Engineer: The target is an ABM domain-containing protein from Rhodobacterales.

Target sequence: MKEAAIAVVYPDEDTFEDHVQAVLAMLPGTRRFPGCLEAHAGINRDRFEIAIFHLWESLDHLDRYLTWRAERGDFDARSATMRREQEFRTFSVP

Starting binder sequence: GLEEEIKEDLEKMAEIKEVIAELVKEKDEVAKELHEAPEGEKERREELMNQIRQYLGKIFKQLHYYKRVGKKVIKKTKELMKELGLDN

Backbone model:
Amino acid sequence: MKEAAIAVVYPDEDTFEDHVQAVLAMLPGTRRFPGCLEAHAGINRDRFEIAIFHLWESLDHLDRYLTWRAERGDFDARSATMRREQEFRTFSVP
Amino acid sequence: GLEEEIKEDLEKMAEIKEVIAELVKEKDEVAKELHEAPEGEKERREELMNQIRQYLGKIFKQLHYYKRVGKKVIKKTKELMKELGLDN
């Protein structure tokens, strides 16, 4: 059963475009990760928000991806600071 | 001063990294249990999958917390270098 992941991040306004670039640069790598079916970003410059959408072959594939990110230390300093807590939710997709 | 604040932030980053490692370890135990659960036990398997989803949410939040503290370190380091005349 497929799994979708949705994140919304709220970068500080003064570094927003740096964060946009960082997200866009990451997407090709996400798309190549085993089990990734789709990965997209939505950008709302009026509200300084970035939405990130992933679709995965299964929860297990999403789990492997996030664990891999956590272990690699994807804490690159190029990312902007956030003005509020991000949102992250996953959903089973029949 | 800035030097002390930077040390405190670096210690916090190490703590967050340990929290992430523990969450991953606990999640892996649930994932192992899910792998071993018979396919006929659909309610049990769904409960285990929901536990994994909760762990993934917690891990995601900790990753972003780590990033926020790391950004403070970078900012304070740049300020310290400027005070010492090491950054033009």

Analyst: All structures and outcomes here are computed predictions, with nothing measured in a lab.

Engineer: On the binder's second helix, L63 rests against the target's A70 and F75. What does L63Y do?

Analyst: It is expected to enhance affinity, so it becomes part of the parent sequence, the best design so far and the basis for the next comparison. The tyrosine lies against target R69 and A70, while binder F60 gains target L66 and binder L56 loses target L62. The larger ring may cover this stretch of target helix better.

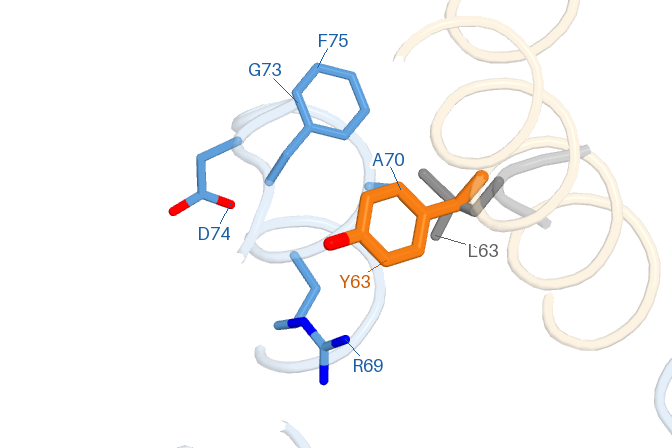
L63Y beside target R69, A70 and F75, with the old side chain gray, the new one orange and target residues blue. The close-ups each come from a single predicted structure, whose polar contacts are dashed; the text goes by what most predictions agree on, which may be fewer bonds.

Engineer: Binder K67, a turn further along, touches target F75 and sits near the like charge of target R69. What about K67Y?

Analyst: By the model, that variant is far less likely to bind, and lysine stays. The tyrosine meets target F75 and S79, and binder Y63 also reaches F75. Those contacts don't explain the loss, though a bulky ring may be hard to accommodate here.

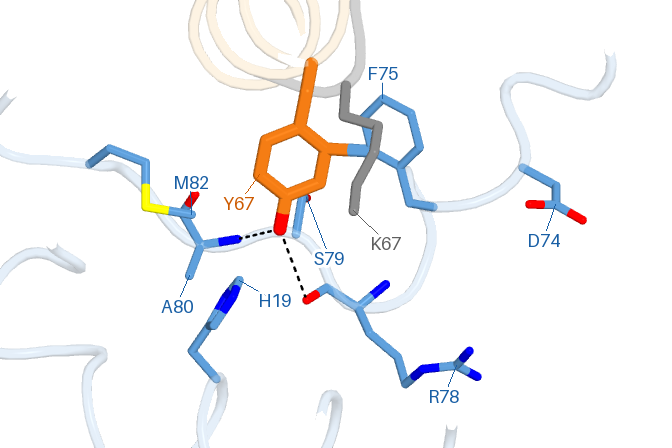
K67Y with target F75, S79 and their neighbors.

Engineer: Next door, binder Y66 lies against target G73. How does Y66L fare?

Analyst: Predicted affinity is about the same, and the parent sequence keeps tyrosine. Leucine only grazes target F75, which suggests that the ring's contact with G73 contributes little.

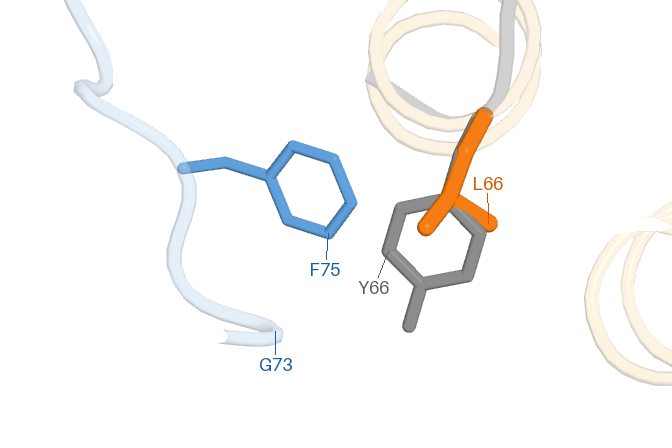
Y66L near target G73 and F75.

Engineer: Binder I59, also on the second helix, makes only light contact with target A70. What happens with I59H?

Analyst: The mutation is expected to reduce affinity sharply and is dropped. The model can no longer place the binder with confidence, so there are no new contacts to interpret. Perhaps a polar ring fits poorly where isoleucine offered a nonpolar surface.

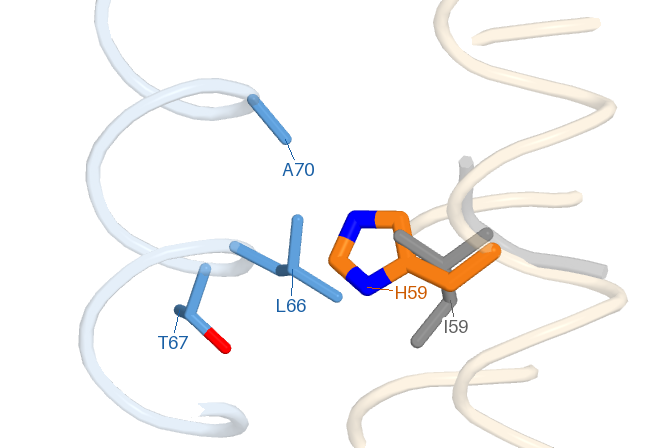
I59H beside target L66, T67 and A70.

Engineer: On the binder's first helix, K27 forms a salt bridge with target D63 and a hydrogen bond to target T67. And K27S?

Analyst: Binding becomes much less likely, by the model, so K27 stays. No reliable arrangement of the complex emerges. Serine is uncharged and probably too short to replace either interaction.

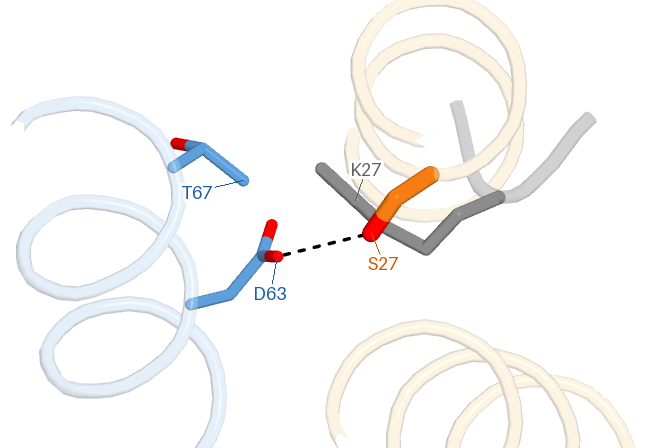
K27S opposite target D63 and T67.

Engineer: Nearby, binder V24 touches target T67. What does the V24Y trial show?

Analyst: A large drop in expected affinity, and valine is retained. Again the binder's placement is uncertain. A plausible reading is that tyrosine crowds the target helix where the compact valine fits.

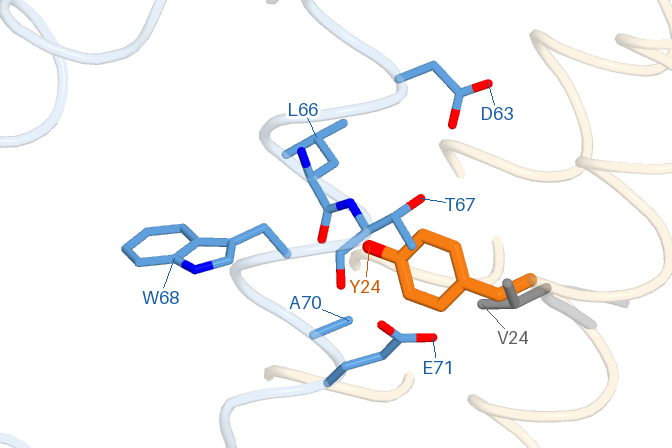
V24Y laid onto the earlier design's pose, near target T67, A70 and E71.

Engineer: Back to binder K67, against target F75 and close to target R69. What about K67H?

Analyst: The model finds it about as likely to bind, so the parent sequence stands. Histidine keeps the F75 contact, while binder Y66 loses target G73 and binder K71 loses target S79. Since histidine is mostly neutral, relieving the repulsion from R69 seems insufficient by itself.

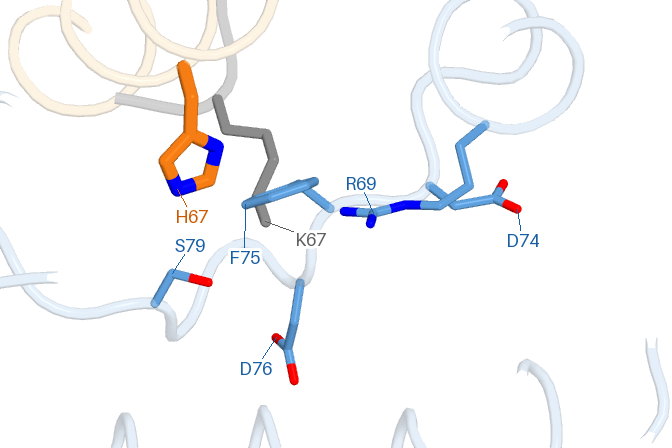
K67H with target R69, F75 and S79.

Engineer: And if that same lysine beside target F75 and R69 loses its side chain altogether, as K67G?

Analyst: That is expected to enhance affinity greatly, and it joins L63Y in the parent sequence. Glycine just brushes target S79 and A80, and the binder shifts. Binder K17 gains a salt bridge to target D76, binder F60 reaches target F75, and binder D28 approaches the like charge of target D63. Binder V24 and K27 lose target T67, and binder L56 loses target D63. Glycine usually costs helix stability, but here it may allow a seating that lysine, histidine and tyrosine obstruct.

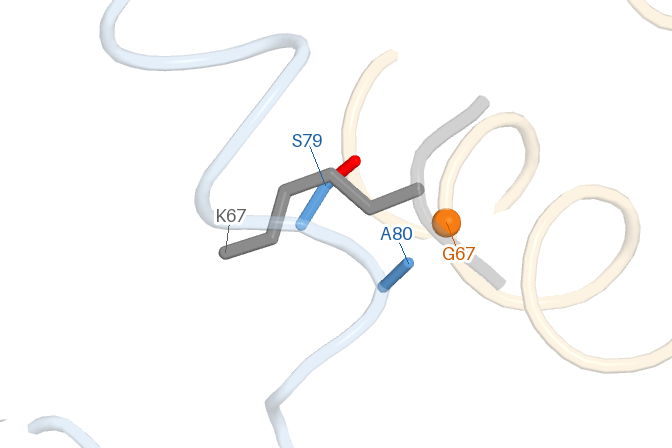
K67G near target S79 and A80, with the old binder laid onto the new pose.

Engineer: Binder A31, on the first helix, is at the edge of contact with target D63. What does A31R do?

Analyst: It leaves expected affinity essentially unchanged and is not kept. Arginine forms salt bridges with target D60 and D63 but also comes near the positive target R64. That repulsion, or the cost of fixing a flexible side chain, may cancel the gain.

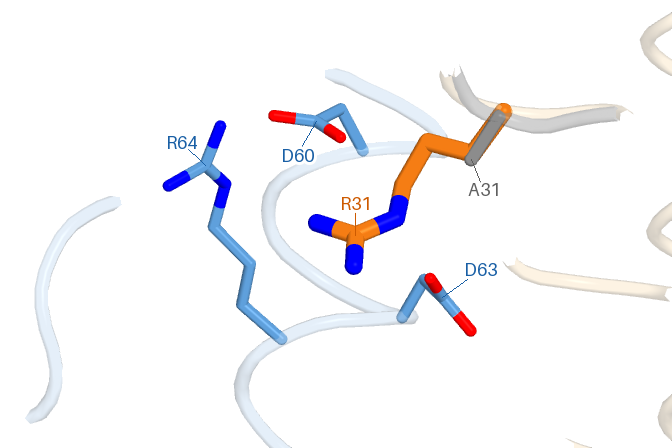
A31R among target D60, D63 and R64.

Engineer: On the second helix, binder K61 has a salt bridge to E85 in a target loop. How does K61N compare?

Analyst: It is far less likely to bind, by the model, and lysine remains. Asparagine still hydrogen bonds to E85, so the positive charge is probably what matters.

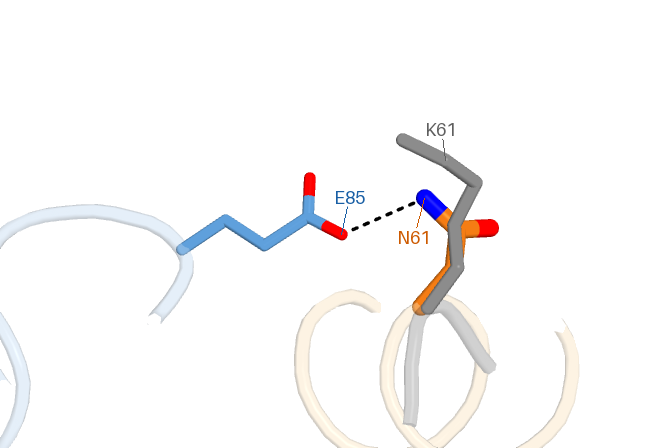
K61N facing target E85.

Engineer: Binder G67 sits lightly against target S79 and A80. What about G67E?

Analyst: Glutamate is expected to reduce affinity, so glycine stays. The new side chain leans on target F75, and the binder shifts. Binder V24, K27 and L56 recover their earlier contacts, but binder K17 loses target D76 and binder F60 loses target F75. This reversal supports the idea that a side chain here blocks the favored seating.

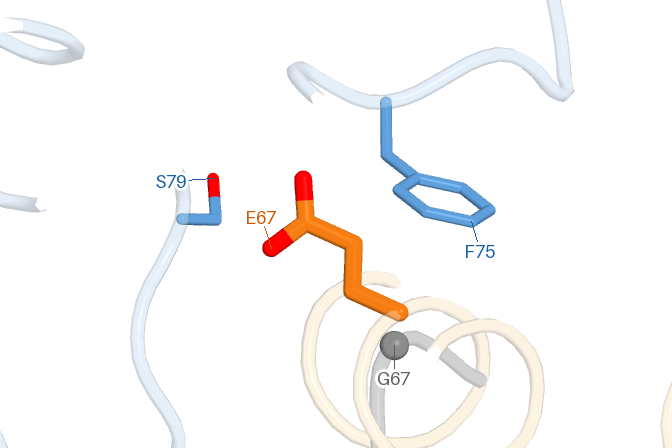
G67E near target F75 and S79, with the old binder laid onto the new pose.

Engineer: Binder H64, a turn earlier, rests against target E85. What follows from H64D?

Analyst: Predicted affinity falls steeply, and the mutation is set aside. Aspartate contacts target Q86 instead, and the binder moves, again losing the links from its K17 to target D76 and its F60 to target F75. Binder V24 and K27 regain target T67, and V24 adds target E71. Repulsion between the aspartate and E85 may drive the move.

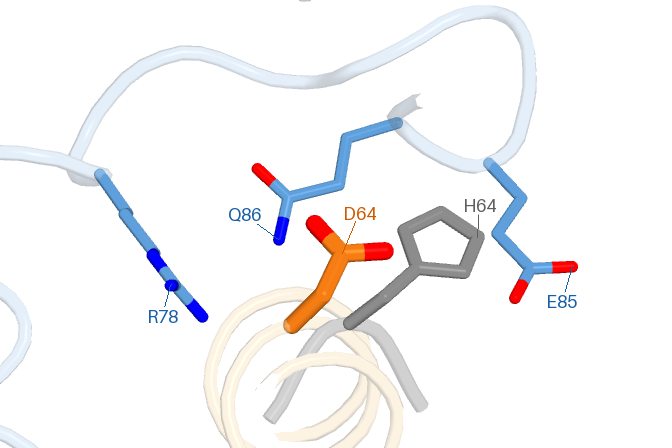
H64D with target R78, E85 and Q86, the old binder laid onto the new pose.

Engineer: Further along that helix, binder K71 forms a salt bridge with target D12, touches target A80 and T81, and hydrogen bonds to the backbone of target M82. And K71Y?

Analyst: By the model, binding is less likely, so K71 is kept. Tyrosine lies against target A77 and A80 with neither polar interaction. The binder shifts, gaining some contacts, including its M13 with target F75, but its K17, F60 and H64 lose target D76, F75 and E85, respectively. Lysine's charged tip probably anchors these target loops in a way the ring cannot.

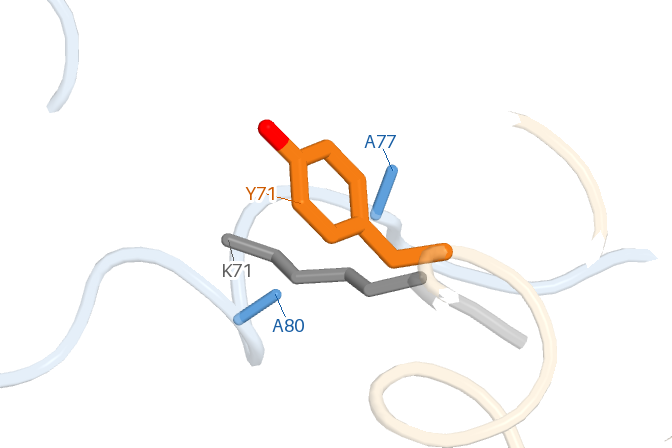
K71Y near target A77 and A80, with the old binder laid onto the new pose.

Engineer: Binder L56, on the second helix, currently touches target L66. What does L56W do?

Analyst: This variant is more likely to bind, by the model, and becomes the parent sequence. Tryptophan lies against target L66 and T67 and hydrogen bonds to target D63. Binder K27 regains its hydrogen bond to T67, binder I52 reaches D63, and binder K61 adds close contact with target E85, though binder F60 loses L66. The indole likely suits this spot by pairing a broad nonpolar face with a hydrogen bond donor.

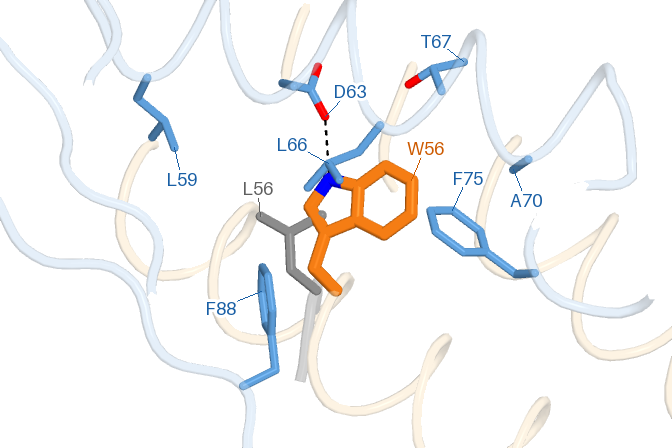
L56W with target D63, L66, T67 and surrounding residues.

Engineer: On the first helix, binder D28 sits near target D63, both negative. How does D28T turn out?

Analyst: No real change in affinity is expected, and aspartate stays. Threonine makes no consistent contact with the target. The repulsion it removes was presumably weak, perhaps screened by water.

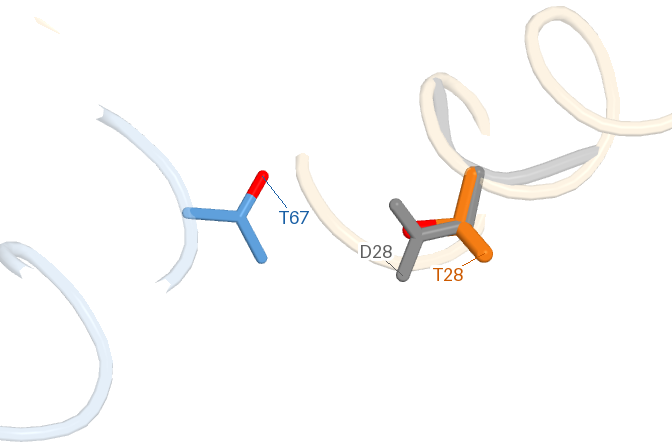
D28T shown with target T67.

Engineer: Binder H35, on the same helix, touches target D60 and hydrogen bonds to it. What about H35K?

Analyst: Binding is about equally likely, by the model, so histidine is retained. Despite its opposite charge, lysine settles on neither D60 nor any other target residue. The histidine's bond therefore looks dispensable.

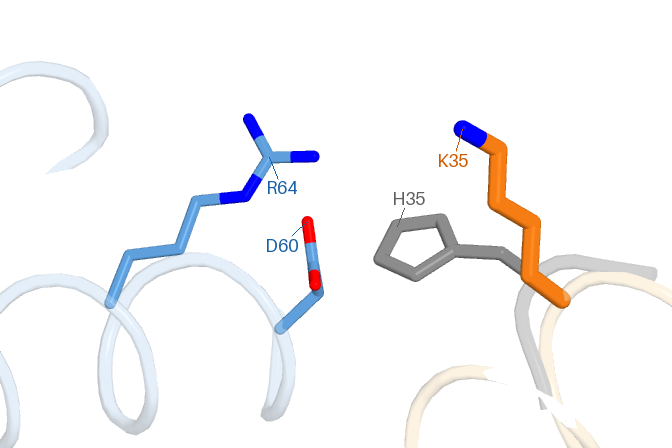
H35K near target D60 and R64.

Engineer: Which design ranks highest overall?

Analyst: The L56W/L63Y/K67G variant. It has a confidently predicted interface and is far more likely to bind than the start, by the model.

Its sequence: GLEEEIKEDLEKMAEIKEVIAELVKEKDEVAKELHEAPEGEKERREELMNQIRQYWGKIFKQYHYYGRVGKKVIKKTKELMKELGLDN

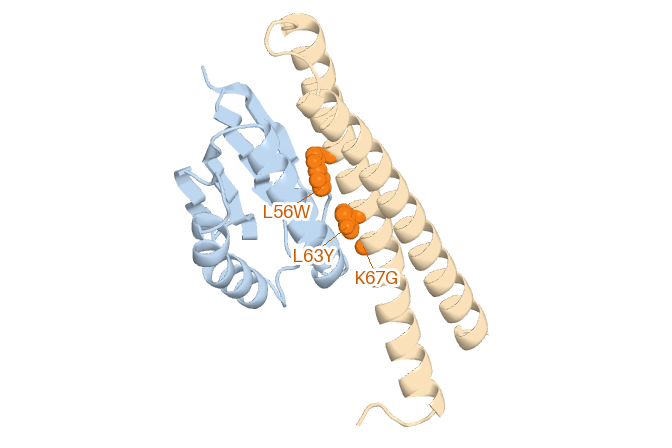
The whole final complex, with the target pale blue, the binder pale orange and the changes L56W/L63Y/K67G as orange spheres.

Engineer: What does this target want from a binder?

Analyst: The predictions favor an aromatic center on the binder's second helix. Tryptophan at 56 covers target L66 and T67 while bonding to D63, and tyrosine at 63 ends up against target F75 and D76. Binder F60 meets target F75 and F88, though no trial varies it. At binder position 67, glycine outranks everything else tried, apparently by making room.

Around that center, they favor lysines facing acids: binder K27 with target D63, binder K61 with target E85, and binder K71 with target D12. Binder K17 and R53 form similar, untested pairs with target D76 and E3.

They argue against removing those tested charges, and against tyrosine at binder positions 24 or 67, histidine at 59, and an acid at 64 or 67. The charge changes tried at binder positions 28, 31 and 35 make little predicted difference, so an added salt bridge does not by itself imply a better design.